# Variants of a minibinder against ribosomal protein uL24

The target was uL24, a protein of the large ribosomal subunit of *Geotalea uraniireducens*. Its site combined a largely hydrophobic patch of strand and loop residues, a short helix, flanking basic side chains and the N-terminal segment.

Target sequence: MMLGKKLHVKKNDTVIVITGKDKAKTGKVLQILPKKDGVLVEGINIVKRHTRPRGSEAGAIVEKEAVIHVSNVMIYCNKCGKPVRTRINTLEDGKKVRICVKCGEAFDK

Starting binder sequence: SYIRRLARNALIRLKRFLMSKKLSDEDKIFFFEFFKAFVEMLLDAYDEGEVSEREFEIYLRKMFDNVVRAVNAQ

The predicted pose of the binder on its target:
Amino acid sequence: MMLGKKLHVKKNDTVIVITGKDKAKTGKVLQILPKKDGVLVEGINIVKRHTRPRGSEAGAIVEKEAVIHVSNVMIYCNKCGKPVRTRINTLEDGKKVRICVKCGEAFDK
Amino acid sequence: SYIRRLARNALIRLKRFLMSKKLSDEDKIFFFEFFKAFVEMLLDAYDEGEVSEREFEIYLRKMFDNVVRAVNAQ
């Protein structure tokens, strides 16, 4: 269950971003970093970094997602086109999935 | 109830704040819907016993301030 900024999103959630150069963009949560109150979101907050040479490979400049504070994201429903509240729905087999309260679309597929 | 009143008042305050800003209607809707979704989720957490009354107050204030900060950074 969501508890403010720490638990309102999970890995693989589609989220929307409220601030920065990526305001109003959506992406999939790649990783939750609870100790930093942060998340990595696919395609969001891209920064350049230099990789270390390894073996015969020279270093390079790569683009990777940088951490975003969890307070800057909310779960986003593509069908409704907006950030939404979720709730738990129990399936016939006893599995629990989070669904969009507006349209019923499942997030835990 | 007290918790429901806090939530309603926070939503009203944010709406008034957004209307006072030089933002497109699309941006006003975006910021408001972002906050509203959070408030609704926090109310569910309170109703289910996952957050206390004090935690509700703290999380509500923190997200309100975060949204205001995001608006002011435009």

The 74-residue binder met this site mainly through helices 2 and 3. All structures and binding effects described here were computed rather than measured. Each variant was compared with the reference, meaning the best design up to that point.

## Phe31Trp

Binder Phe31, in helix 2, lay against target Ile18 and Lys23. Relative to the reference, Phe31Trp was predicted to strongly disfavor complex formation. No reliable binding pose emerged, possibly because the larger indole did not fit. Phe31 was retained.

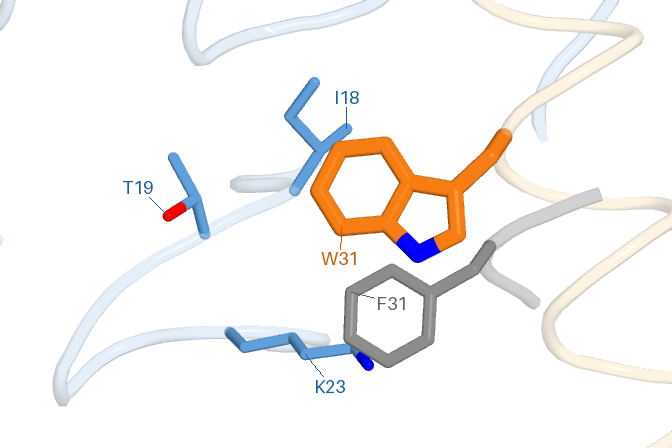
Phe31Trp is shown with the old side chain gray, the new one orange, and target Ile18, Thr19 and Lys23 blue. Throughout, dashed lines are the polar contacts of just the one model drawn; some don't hold up in repeat predictions, and the text doesn't count them.

## Val51Ala

Binder Val51, in a loop, touched target Leu3. The computed effect of Val51Ala on binding was negligible. Alanine made no consistent target contact, suggesting that this interaction contributed little. The reference was unchanged.

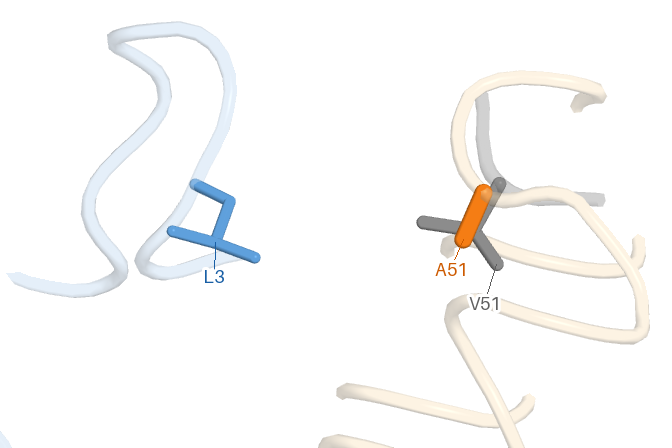
Val51Ala is shown with target Leu3.

## Asn66Tyr

Binder Asn66, in helix 3, hydrogen-bonded to target Asn72 and the Ser71 backbone. Asn66Tyr was likely a major setback for predicted binding. The complex could not be modelled confidently, perhaps because a bulky ring could not reproduce the compact amide's hydrogen bonds. Asn66 stayed.

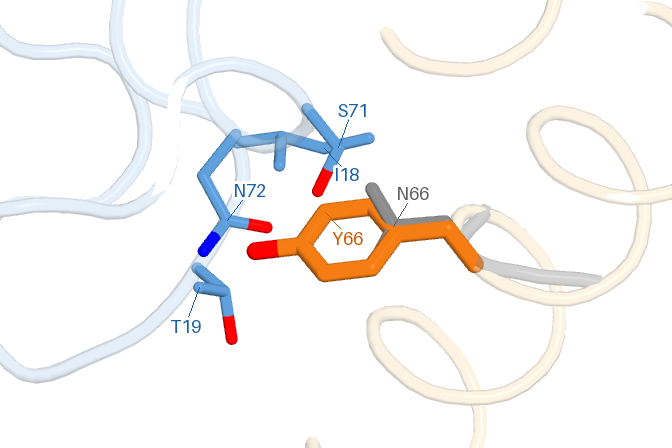
Asn66Tyr is overlaid on the reference pose near target Ser71 and Asn72.

## Met63Tyr

Binder Met63, in helix 3, rested on target Ser71. In the model, Met63Tyr seemed to leave complex formation unaffected. Tyrosine still touched Ser71 and reached target Met1, while target Leu3 exchanged contact with binder Tyr59 for Ala45. The ring apparently filled the space about as well as methionine, which was kept.

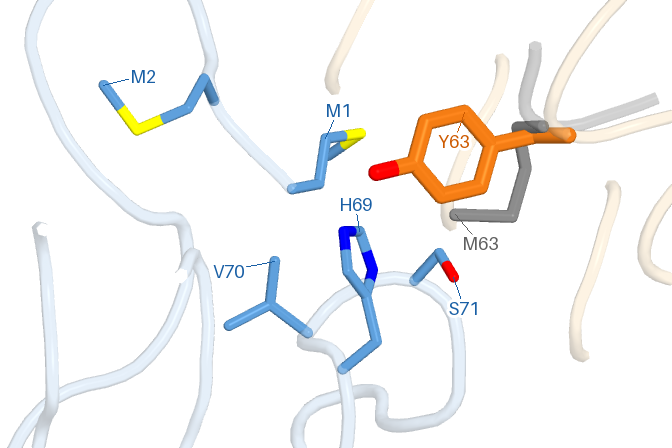
Met63Tyr is shown with target Met1, Met2 and Ser71.

## Ala70Ile

Binder Ala70, late in helix 3, contacted target Ile18. Ala70Ile had essentially no predicted effect on binding. Isoleucine touched target Thr19 as well as Ile18, but the added contact apparently brought no net benefit, and alanine remained.

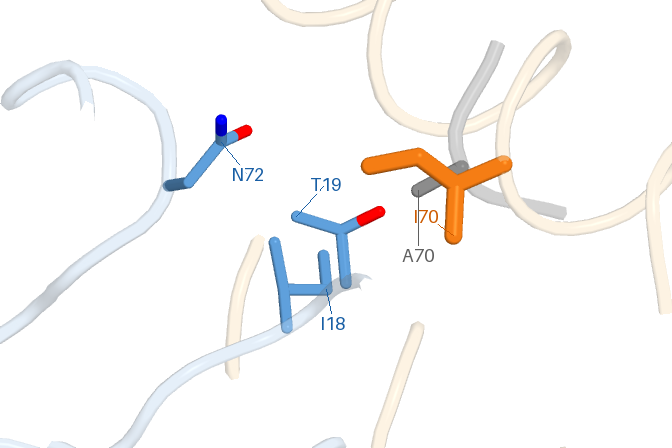
Ala70Ile is shown with target Ile18, Thr19 and Asn72.

## Ala70Leu

The same binder alanine, beside target Ile18, was mutated to leucine. Ala70Leu was a predicted setback and was dropped. Leucine also reached Ile18 and Thr19, but contacts shifted elsewhere: despite some gains, binder Glu33 lost its salt bridge to target Lys82, and binder Phe34 left target Asn72. Since isoleucine was tolerated, shape was a likelier cause than size.

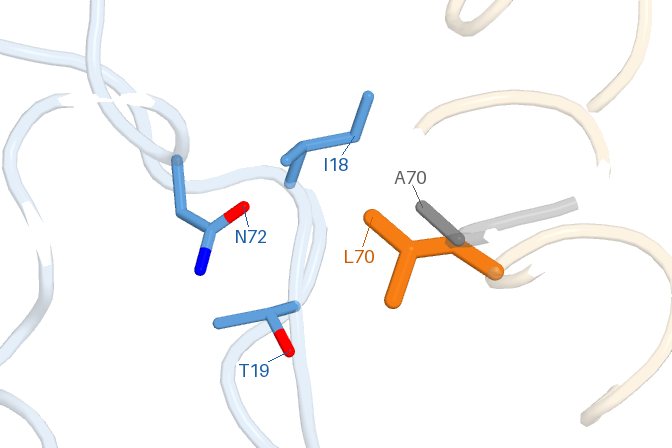
Ala70Leu is shown with target Ile18, Thr19 and Asn72.

## Val51Asp

Binder Val51, next to target Leu3, was replaced by negatively charged aspartate. Modelled complex formation seemed unaffected. Aspartate formed no lasting target contact, so its charge may have stayed solvated. The mutation was not adopted.

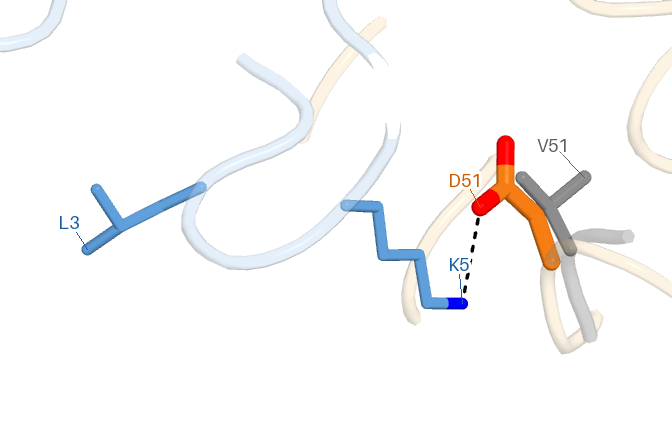
Val51Asp is shown with target Leu3 and Lys5.

## Phe34Gln

Binder Phe34, in helix 2, sat among target Ile16, Ile18, Asn72, Val73 and Met74. The computed effect of Phe34Gln on binding was strongly unfavorable. No dependable pose was found, plausibly because a polar amide covered this mostly hydrophobic surface poorly. Phe34 was retained.

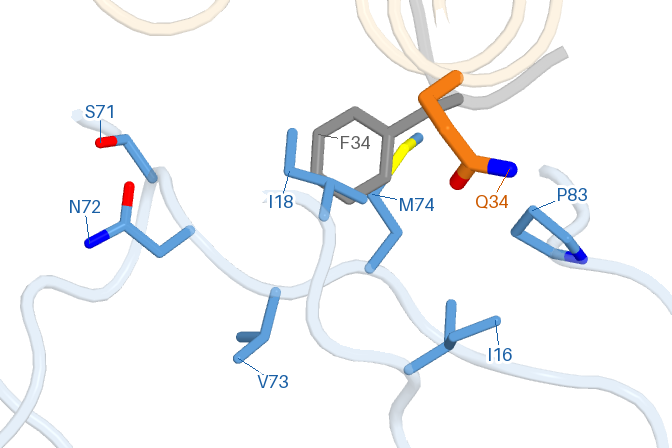
Phe34Gln is shown with target Ile16, Ile18, Asn72, Val73 and Met74.

## Phe30Leu

Binder Phe30, in helix 2, contacted target Ile16, Ile18, Lys23 and Ala24. Phe30Leu was a predicted improvement and entered the reference. Leucine kept all these partners except Lys23. Binder Ala37 gained contact with target Met74 as Phe38 lost it, and binder Phe34 left target Ile16. Binder Lys36 also no longer lay near the like-charged target Lys102. The smaller side chain may have let the helix settle more comfortably.

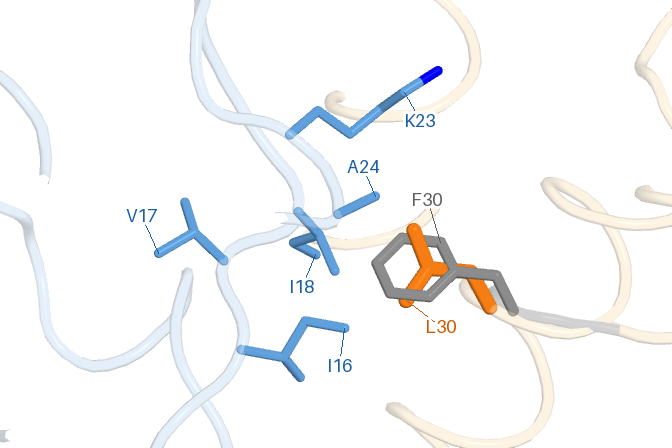
Phe30Leu is shown with target Ile16, Ile18, Lys23 and Ala24.

## Tyr59Ser

In the new reference, binder Tyr59 in helix 3 lay along target Met1, Met2, Leu3 and Gly4. Tyr59Ser was predicted to favor complex formation and was carried forward with Phe30Leu. Serine hydrogen-bonded to the Met2 backbone. Binder Phe38 gained contacts with target Leu3 and His8, and binder Met41 with target Ile75. Removing the ring may have allowed the target's N-terminal segment to approach helix 2.

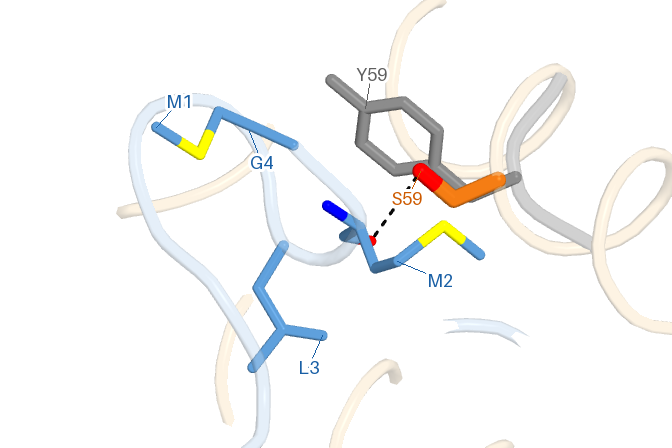
Tyr59Ser is shown with target Met1 through Gly4.

## Phe34Tyr

Binder Phe34 now touched target Ile18, Asn72, Val73 and Met74. The predicted effect of Phe34Tyr on binding was highly unfavorable. Although only a hydroxyl was added, the pose became uncertain, suggesting a snug site intolerant of polar groups, consistent with Phe34Gln. Phenylalanine stayed.

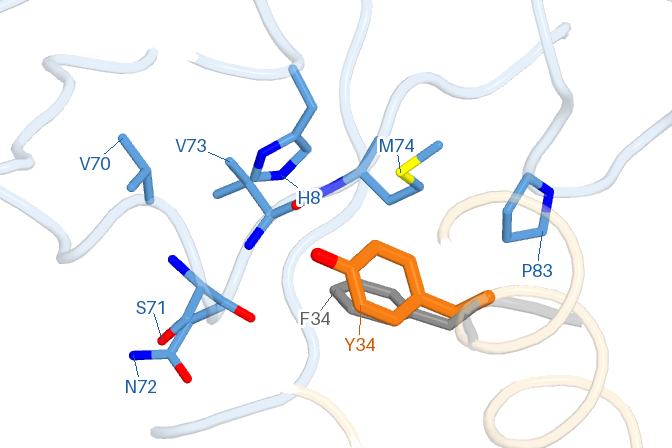
Phe34Tyr is overlaid on the reference pose near target Asn72, Val73 and Met74.

## Met63Ala

Binder Met63 contacted target Met2 and Ser71 in this reference. Met63Ala was likely a large setback for computed binding and was discarded. Alanine maintained no target contact, and binder Met41 lost target Ile75. Given the earlier tolerance of tyrosine, this position probably required enough bulk to reach the target.

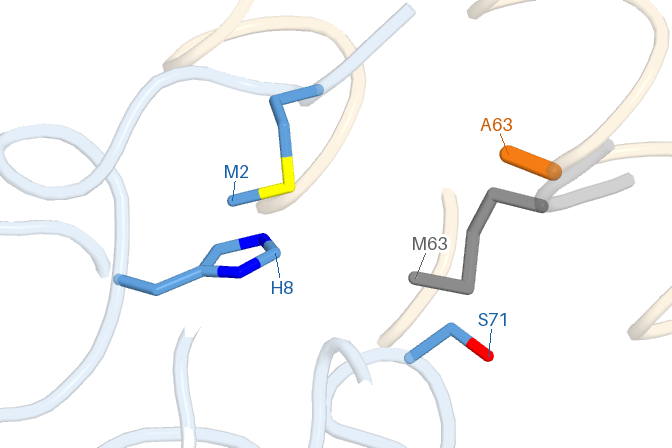
Met63Ala is shown with target Met2, His8 and Ser71.

## Asp27Tyr

Binder Asp27, in helix 2, formed a salt bridge with target Lys23. Asp27Tyr seemed to strongly disfavor the modelled complex. The binder could not be placed reliably, perhaps because the charge pair was lost, although added bulk could also have contributed. Asp27 was kept.

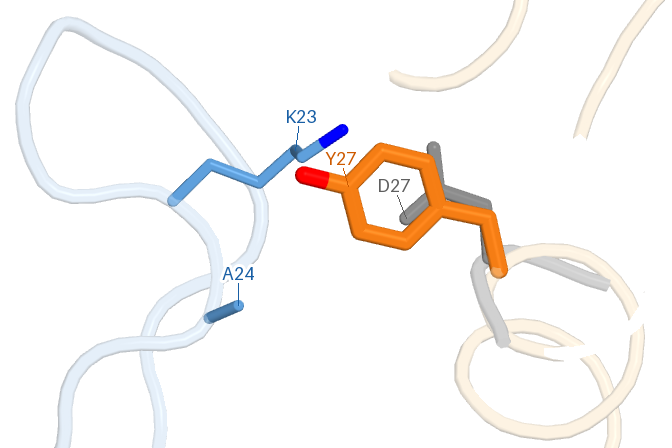
Asp27Tyr is overlaid on the reference pose near target Lys23 and Ala24.

## Val51Leu

Binder Val51, still against target Leu3, was enlarged to leucine. The computed effect on binding was essentially null. Leucine only grazed target Gly4, again suggesting a peripheral position. Valine remained.

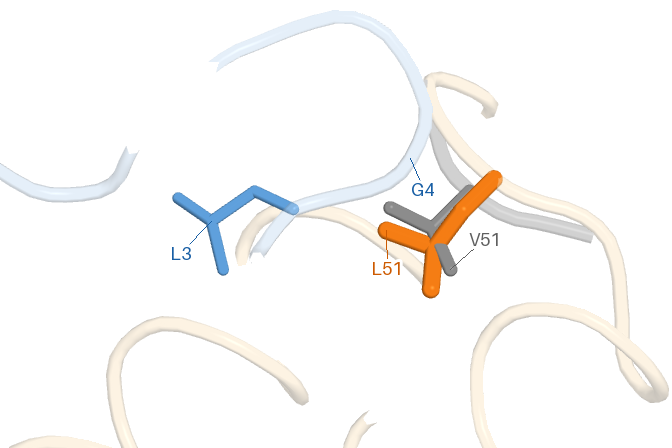
Val51Leu is shown with target Leu3 and Gly4.

## Ala37Trp

Binder Ala37, in helix 2, fitted against target Met74, Pro83 and Val84. Ala37Trp was a severe predicted setback and was rejected. No convincing pose resulted, probably because a space suited to a methyl group could not hold an indole.

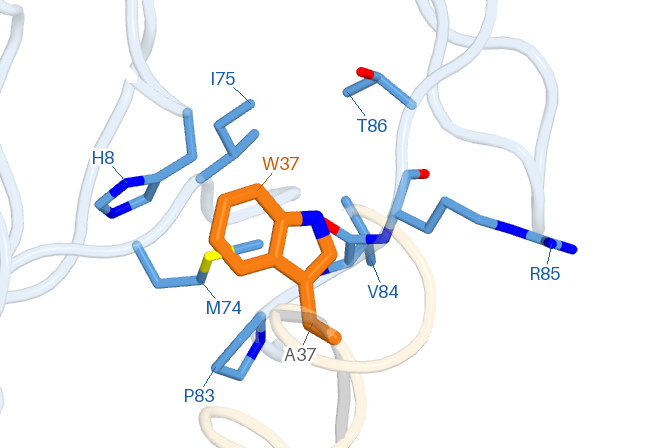
Ala37Trp is overlaid on the reference pose near target Met74, Pro83 and Val84.

## Leu30Trp

Binder Leu30 touched target Ile16, Ile18 and Ala24. Leu30Trp was expected to disfavor complex formation sharply. The binding mode was unresolved, but the order of leucine over phenylalanine and tryptophan suggested limited room. Leu30 stayed.

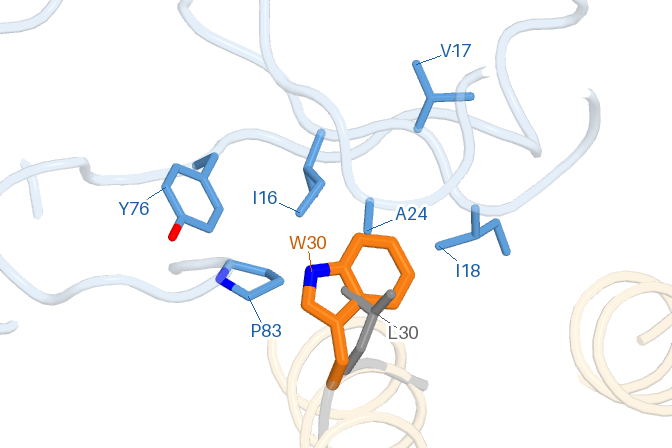
Leu30Trp is overlaid on the reference pose near target Ile16, Ile18 and Ala24.

## Ala70Ser

Binder Ala70, against target Ile18, was mutated to serine. The predicted effect on binding was neutral. Serine lightly brushed target Ile18, Thr19 and Asn72, suggesting that a hydrophobic contact here was dispensable. Alanine was retained.

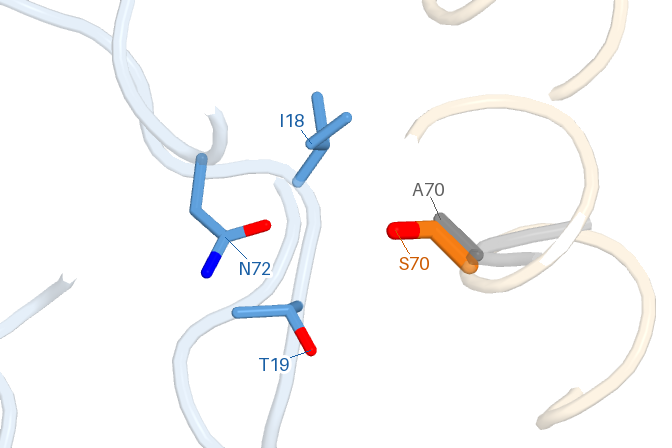
Ala70Ser is shown with target Ile18, Thr19 and Asn72.

## Phe30Leu+Tyr59Ser

The best design overall carried Phe30Leu+Tyr59Ser. Its predicted binding ranked far above that of the starting design, and its interface was modelled with confidence.

Final binder sequence: SYIRRLARNALIRLKRFLMSKKLSDEDKILFFEFFKAFVEMLLDAYDEGEVSEREFEISLRKMFDNVVRAVNAQ

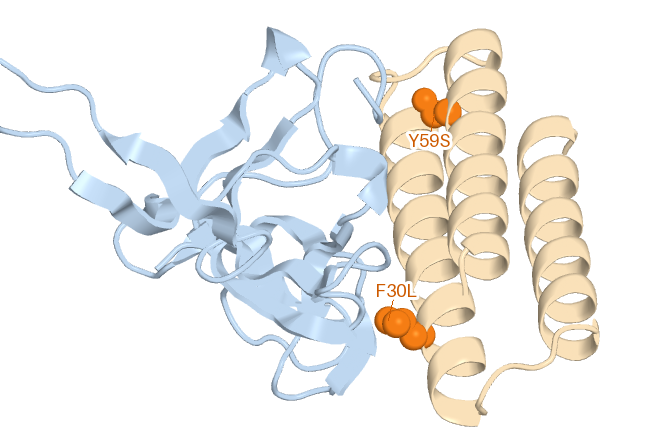
The whole complex is shown with the target pale blue, the binder pale orange and the Phe30Leu+Tyr59Ser side chains as orange spheres.

## What uL24 wanted from a binder

The predictions favored a closely fitted hydrophobic face on binder helix 2: leucine at position 30 against target Ile16, Ile18 and Ala24, phenylalanines at 31 and 34 around target Ile18, and a small alanine at 37 against target Met74, Pro83 and Val84. Around this core, they favored binder Asp27 paired with target Lys23, and binder Asn66 hydrogen-bonded to target Ser71 and Asn72. Near target Met2, they preferred serine over tyrosine at binder position 59, along with a sizeable side chain such as methionine at 63.

Binder position 51 tolerated every substitution tried, and position 70 accepted alanine, serine or isoleucine. The predictions argued against leucine at 70 and, more strongly, against tryptophan at 30, 31 or 37, polar groups at 34, tyrosine at 27 or 66, and truncation to alanine at 63.